Reshaping a minibinder against a Xylella tail protein

A phenylalanine on one helix of the Xylella tail protein lies beneath four side chains of a 76-residue minibinder. Around it, the site combines a largely hydrophobic helical face with the edge of a β-strand.

Target sequence, possibly a single domain: MEQALRSTKVKMASWLRTRSIRGLSDSLKVQHKILRRRLRTYRLRDQMKLWYGLDPIPFIWLQPKATASGVRGAGGRHIKGAFIATVRGKRQVFKRVGTARYPVAVQKADMYAPSITYIQKNLMDTPTFAARFFALFEHELKWRTQTPI

Starting binder: MSEREKKIEELFRKLKEALAAAEKTMKENAEEVFRFELEKSEGGIELTFTSNAEKVLADHLADLREIVEELQEAQK

That phenylalanine is target F134, covered by the binder's first helix. A binder hairpin follows, its second strand pairing with the target's strand, and a second helix runs from target F133 to T145. All structures here are models, and every gain, loss or tie is a computational estimate rather than a measurement. Each mutant is built on the running best, and substitutions always refer to the binder.

The first mutant is L38F+G43D. Binder L38, on the first strand, touches target I119 and M124, while G43, in the hairpin loop, makes backbone hydrogen bonds to target L54 and D55. The prediction is essentially no change, so the starting design stays. The phenylalanine adds target I116 and Q120, but the aspartate loses the bond to target D55 and sits near its like charge. The effects may cancel.

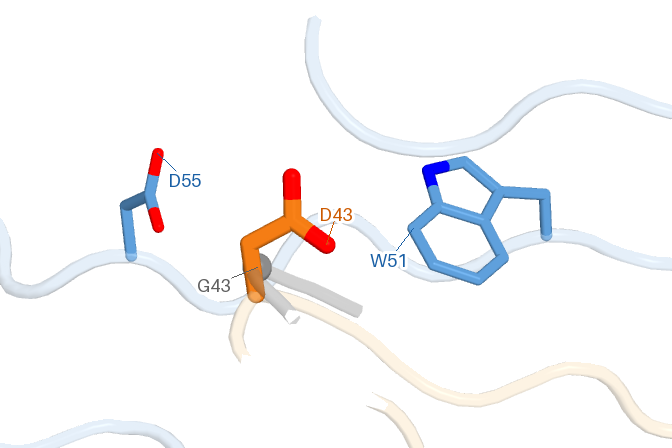
G43D near target W51 and D55, with the old side chain gray, the new one orange and target residues blue. Only one of the repeated predictions is pictured each time, with dashes for its possible hydrogen bonds; the description keeps to bonds found in a majority of the models.

L61I+L71Q alters the second helix, where binder L61 contacts target M1 and F137, and L71 contacts target T145. Against the running best, the pair is predicted to make a poorer binder. The glutamine hydrogen-bonds to target T147, but the isoleucine no longer reaches F137. A polar bond may be poor payment for lost hydrophobic packing.

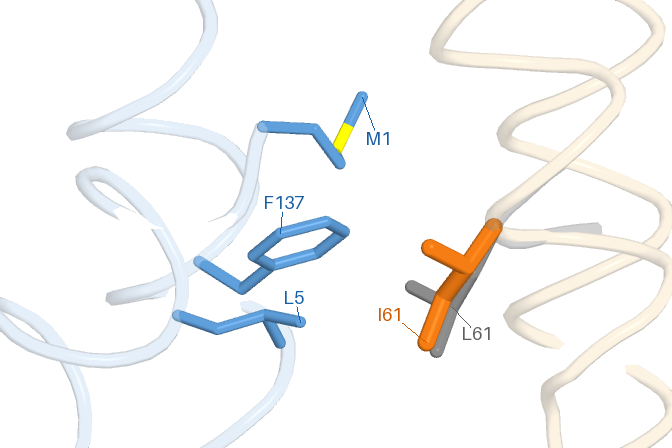
L61I with target M1, L5 and F137.

L19Y+E23D changes two first-helix residues resting on target F134, with binder L19 also touching target E138. Engagement with the target likely fades sharply. The tyrosine adds backbone hydrogen bonds and reaches target F137 and L141, while the aspartate stays on F134. Binder L64 loses target F137, suggesting that the ring displaces a neighbor.

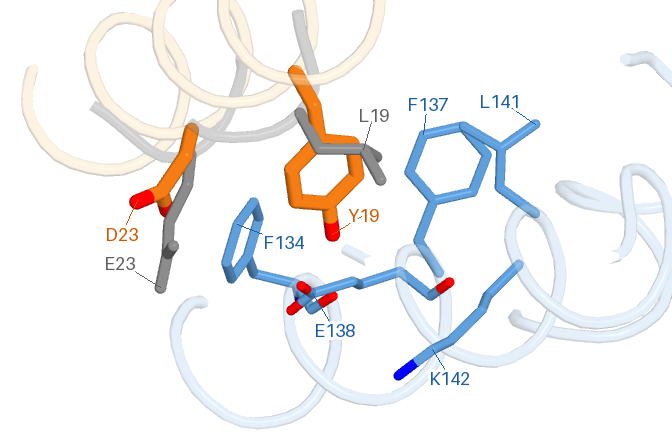
L19Y+E23D with target F134, F137, E138, L141 and K142.

In L15P+L47I, binder L15 of the first helix only grazes target L141 and T145, whereas L47 of the second strand pairs with target L50 and contacts Y52, I119 and M124. This mutant should bind less avidly than the running best. The isoleucine preserves those contacts and the proline meets target I149. Proline, lacking an amide hydrogen, disrupts helices and is the likelier culprit.

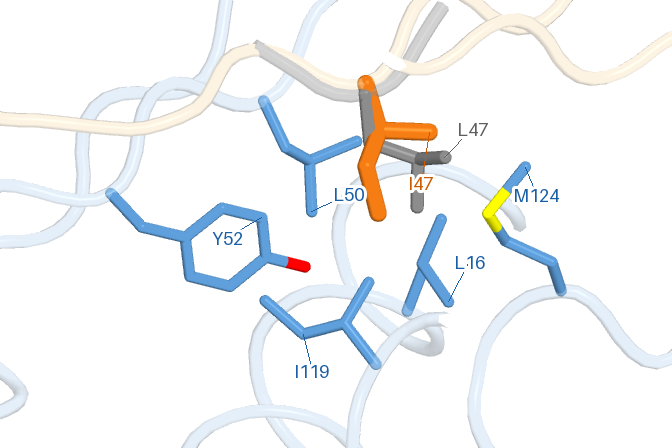
L47I with target L50, Y52, I119 and M124.

L19F+E23M+E54Q replaces the same two residues over target F134, plus binder E54, which touches target L5 and forms a salt bridge with K9 from the second helix. The complex is predicted to be far less tight. The methionine keeps F134, the glutamine loses the bridge, and the phenylalanine spreads onto target F137 and L141 as binder L64 leaves both. A ring at position 19 again appears to crowd the site.

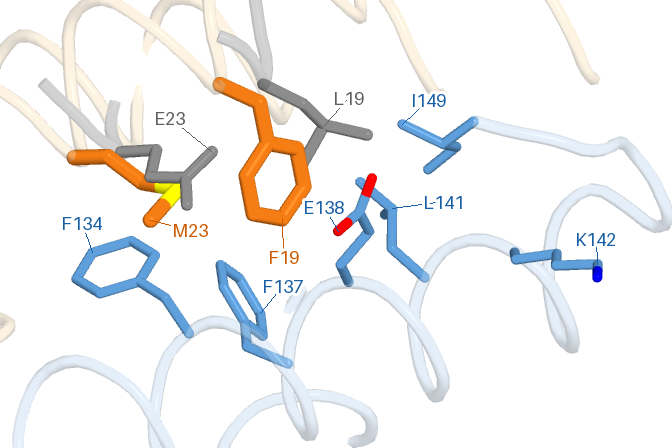
L19F+E23M with target F134, F137, E138 and L141.

F12Q+G43N replaces binder F12, a first-helix residue scarcely reaching target T145, and the loop glycine bonded to target L54 and D55. The models show an improvement, and both substitutions are carried forward. The glutamine hydrogen-bonds to the backbone of target Q146 and touches T147, as binder L15 and K16 now do. The asparagine keeps the L54 bond. A better hold on the target's C-terminal loop is a plausible explanation, though neither change is tested alone.

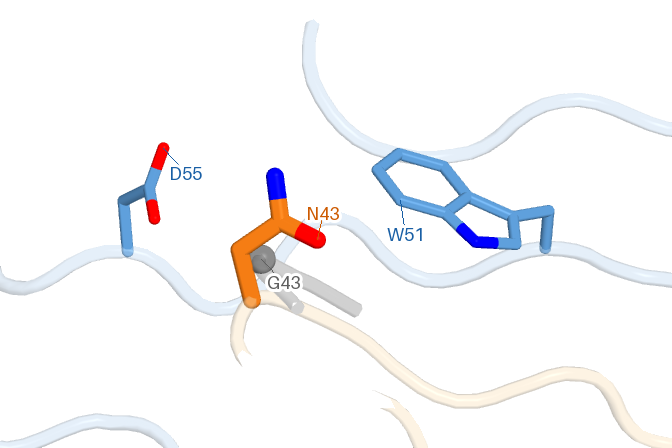
G43N near target W51 and D55.

E46M+L71H replaces binder E46, a second-strand residue salt-bridged to target K49, and the leucine on target T145. The predicted result is a poorer binder than the new running best. Methionine lies against target K49 and W51 but cannot pair charges, and histidine hardly meets T145. Binder Q12 also loses its hydrogen bond, so several losses may contribute.

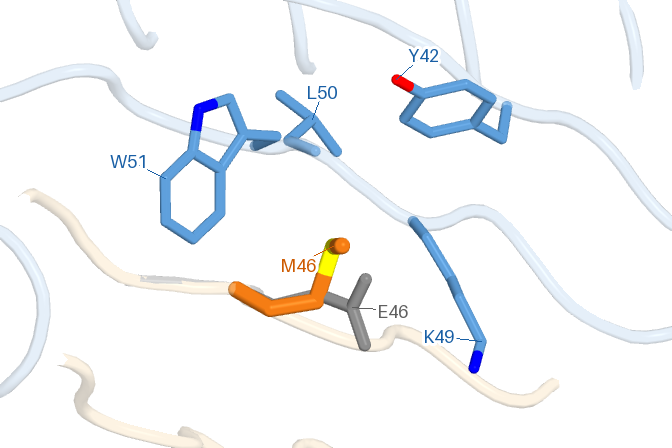
E46M with target K49 and W51.

In G44H+L64V, binder G44 begins the second strand, skimming target W51, Y52, L54 and Y112, and L64 of the second helix contacts target L141. Engagement likely weakens. The histidine packs against and hydrogen-bonds to W51, but the shorter valine nearly loses L141, and binder Q12 and L15 leave target T147. Loosening at the helical end may outweigh the new bond.

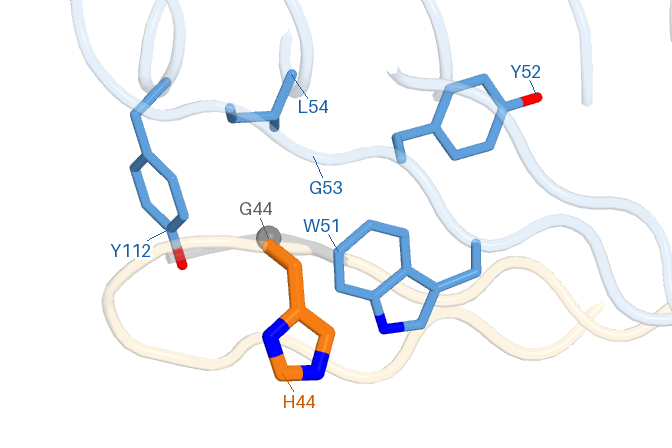
G44H with target W51, Y52, L54 and Y112.

E23F+L47F puts rings where binder E23 touches target F134 and binder L47 touches target M124. The mutant is expected to bind less avidly. The first ring adds target A131 and the second adds target L16, I119 and L123, yet binder A22 loses F134 and binder L38 loses M124. The extra bulk probably unseats existing packing.

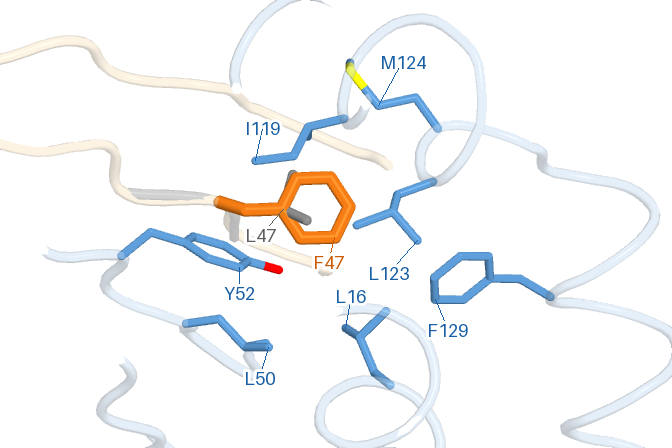
L47F with target L16, I119, L123 and M124.

L15R+K40E changes binder L15, now against target T145 and T147, and K40, on the first strand against target I116. The modelled complex is much less tight than the running best. The glutamate still touches I116. The arginine trades packing for a hydrogen bond to T145, and binder Q12 and K16 lose T147, suggesting that the target's C-terminal loop is dislodged.

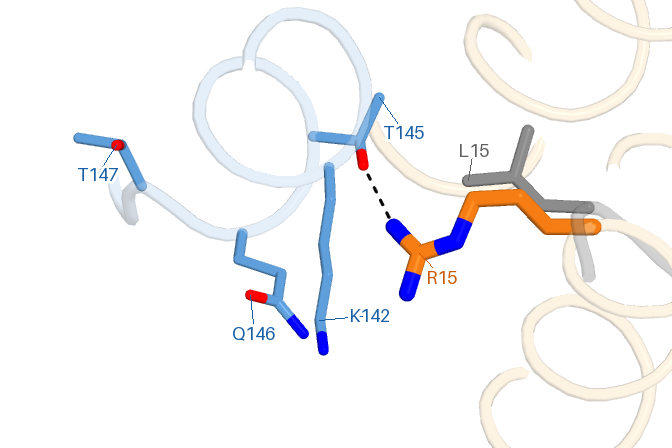
L15R with target T145, Q146 and T147.

F36M+N43K replaces binder F36, on the first strand over target M124 and F129, and the loop asparagine bonded to target L54. No real change is predicted, and neither is kept. Flexible methionine retains both contacts and adds target D125 and T126, while lysine keeps the bond and touches target D55. Both positions seem tolerant.

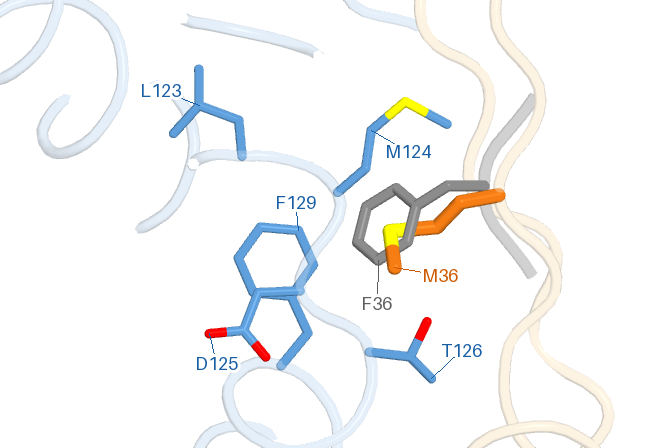
F36M with target M124, D125, T126 and F129.

E23R+I45A+A53V spans three elements. Binder E23 touches target F134, I45 on the second strand contacts target Y52, L54, Y112, I116 and I119, and A53 on the second helix touches target F133. The trio is predicted to make a better binder and becomes the running best. Arginine and valine keep their partners, while alanine retains only the backbone bond to Y52. Binder L38 gains target I119 and Q120, so the hairpin may be resettling. The arginine also suits nearby target E138, forming a salt bridge in later models, but the credit cannot be divided.

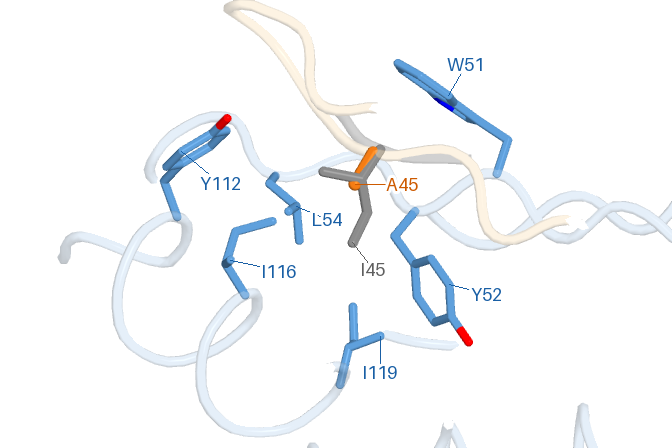
I45A with target Y52, L54, Y112, I116 and I119.

In A22G+E31F+L47V, first-helix binder residues A22 and E31 touch target F134 and T126 respectively, and binder L47 contacts target Y52 and M124. Engagement likely remains steady, leaving the running best in place. Glycine almost loses F134, phenylalanine adds target P127, and valine preserves the leucine's contacts. Small gains and losses may balance.

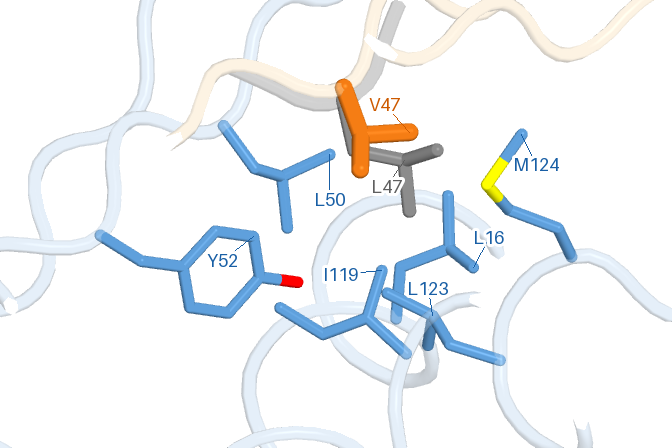
L47V with target L50, Y52 and M124.

G44S+F49T alters the second strand, where binder G44 skims target W51 and F49 pairs with target M48 while touching F129. This mutant should bind more avidly, and both substitutions are retained. Serine now rests on W51, threonine keeps both partners, and binder N43 gains a backbone bond to target D55. Both new residues suit β-strands, so the pairing may be steadier.

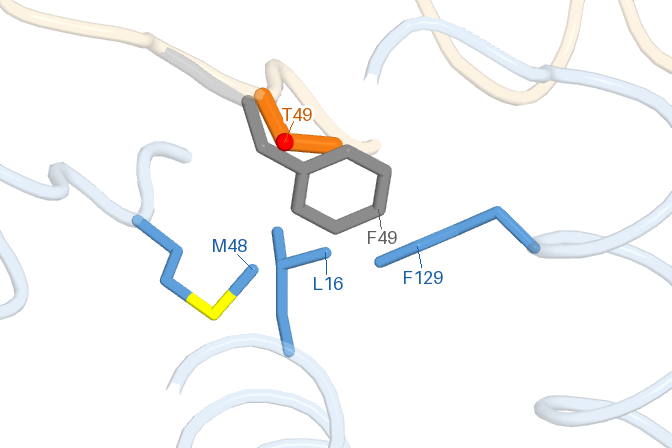
F49T with target L16, M48 and F129.

E37M+S44V+L61Y replaces binder E37, on the first strand and just brushing target M124, S44 on target W51, and L61 on target F137. The computed complex is less tight. Methionine and valine gain no partners, and tyrosine swaps F137 for target M1. The bond to target D55 and the salt bridge to target K49 also vanish. As with isoleucine at position 61, leaving F137 may be costly.

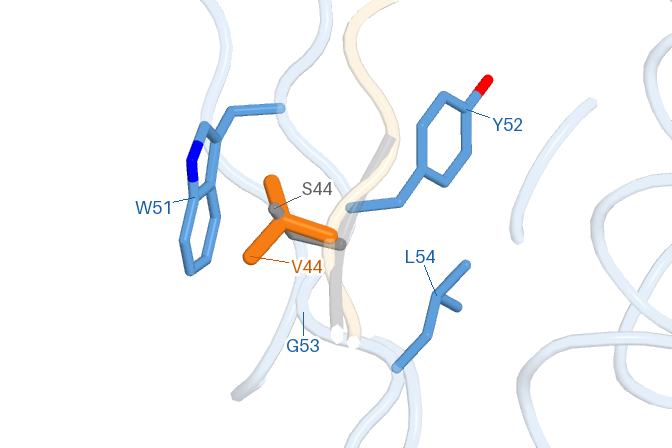
S44V with target W51, Y52, G53 and L54.

S44A+A45D changes the serine on target W51 and the alanine backbone-paired with target Y52. A large regression is predicted. Both contacts survive, but the aspartate lies against target L54, Y112 and I116, and binder S41 loses its bond to Y112. Burying a charge among hydrophobic side chains is the probable cost.

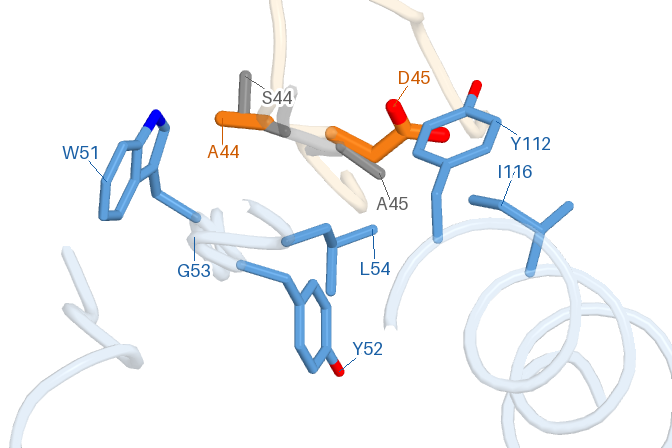
S44A+A45D with target W51, Y52, L54, Y112 and I116.

In R23Q+R65K+L71F, binder R23 touches target F134 and bridges to E138, R65 on the second helix touches target M1 and bridges to E2, and L71 contacts target T145. Predicted binding is about unchanged, and the mutant is set aside. The packing at all three positions persists, but both salt bridges disappear, as does the hydrogen bond from binder Q12. None of these bonds seems indispensable.

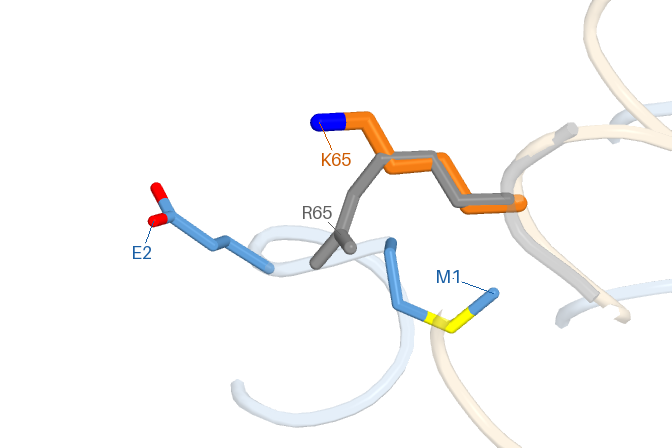
R65K with target M1 and E2.

R23L+V68W replaces that same arginine and binder V68, on the second helix against target T145. Engagement likely falls steeply. Leucine keeps target F134 without the salt bridge, and tryptophan adds target L141, while binder Q12, K16 and L19 all lose contacts. Since the previous mutant tolerates losing the bridge, crowding by the tryptophan is the stronger suspect.

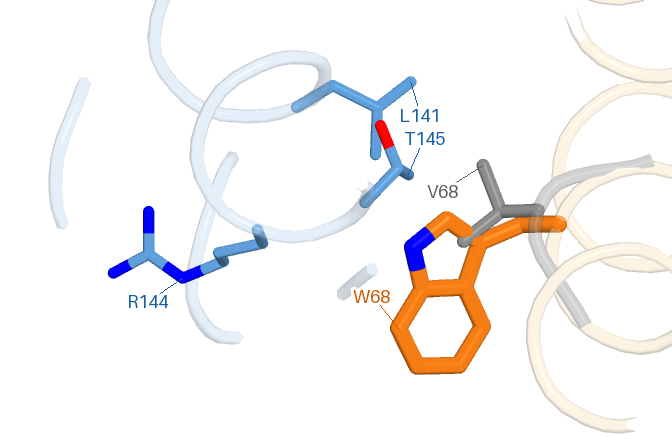
V68W with target L141, R144 and T145.

A22K+L47Q changes the alanine on target F134 and the leucine on target M124. The mutant should bind far less avidly than the running best. Both contacts remain, and the glutamine hydrogen-bonds to the backbone of target L123, but binder M26 loses target A130. Polar groups are probably ill suited to these hydrophobic patches.

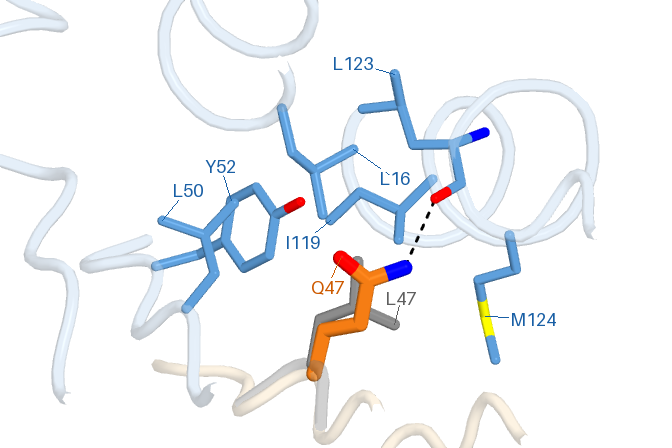
L47Q with target L50, I119, L123 and M124.

The best design overall carries F12Q+E23R+G43N+G44S+I45A+F49T+A53V. It is predicted to bind far better than the start, with a confidently modelled interface.

Final binder: MSEREKKIEELQRKLKEALAAARKTMKENAEEVFRFELEKSENSAELTTTSNVEKVLADHLADLREIVEELQEAQK

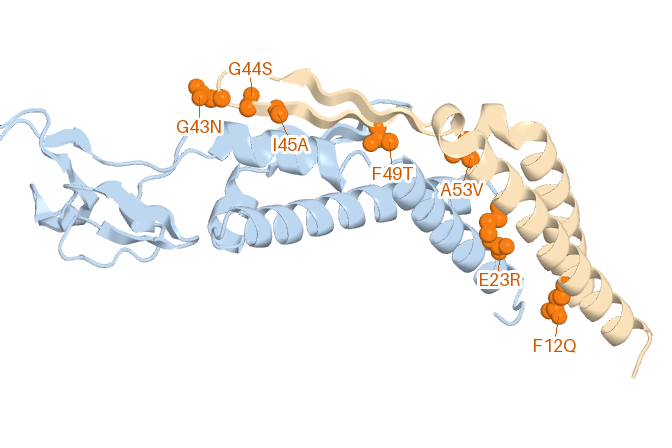
The final complex, with the target pale blue, the binder pale orange and side chains that differ from the start as orange spheres.

The predictions favor a binder whose second strand pairs with target D46 to Y52, using small residues at binder positions 44 and 45, threonine at 49 and an aliphatic side chain at 47. Hydrophobic residues at binder positions 26, 34, 36, 38 and 53 cover the target's face from I116 to F134. Leucines suit position 19 over target F134, positions 61 and 64 over target F137, and position 15 beside target T145, with a compact valine at 68. At the rim, the favored design offers glutamine 12 to the target's C-terminal loop and complementary charges to target E2, K9, K49 and E138, although the E2 and E138 bridges appear dispensable.

Because the substitutions come in groups, the warnings are inferences: avoid rings at binder positions 19 and 68, proline or arginine at 15, charge at 22 or 45, and glutamine or phenylalanine at 47. In these models, a larger side chain that reaches more of the target often does so at its neighbors' expense.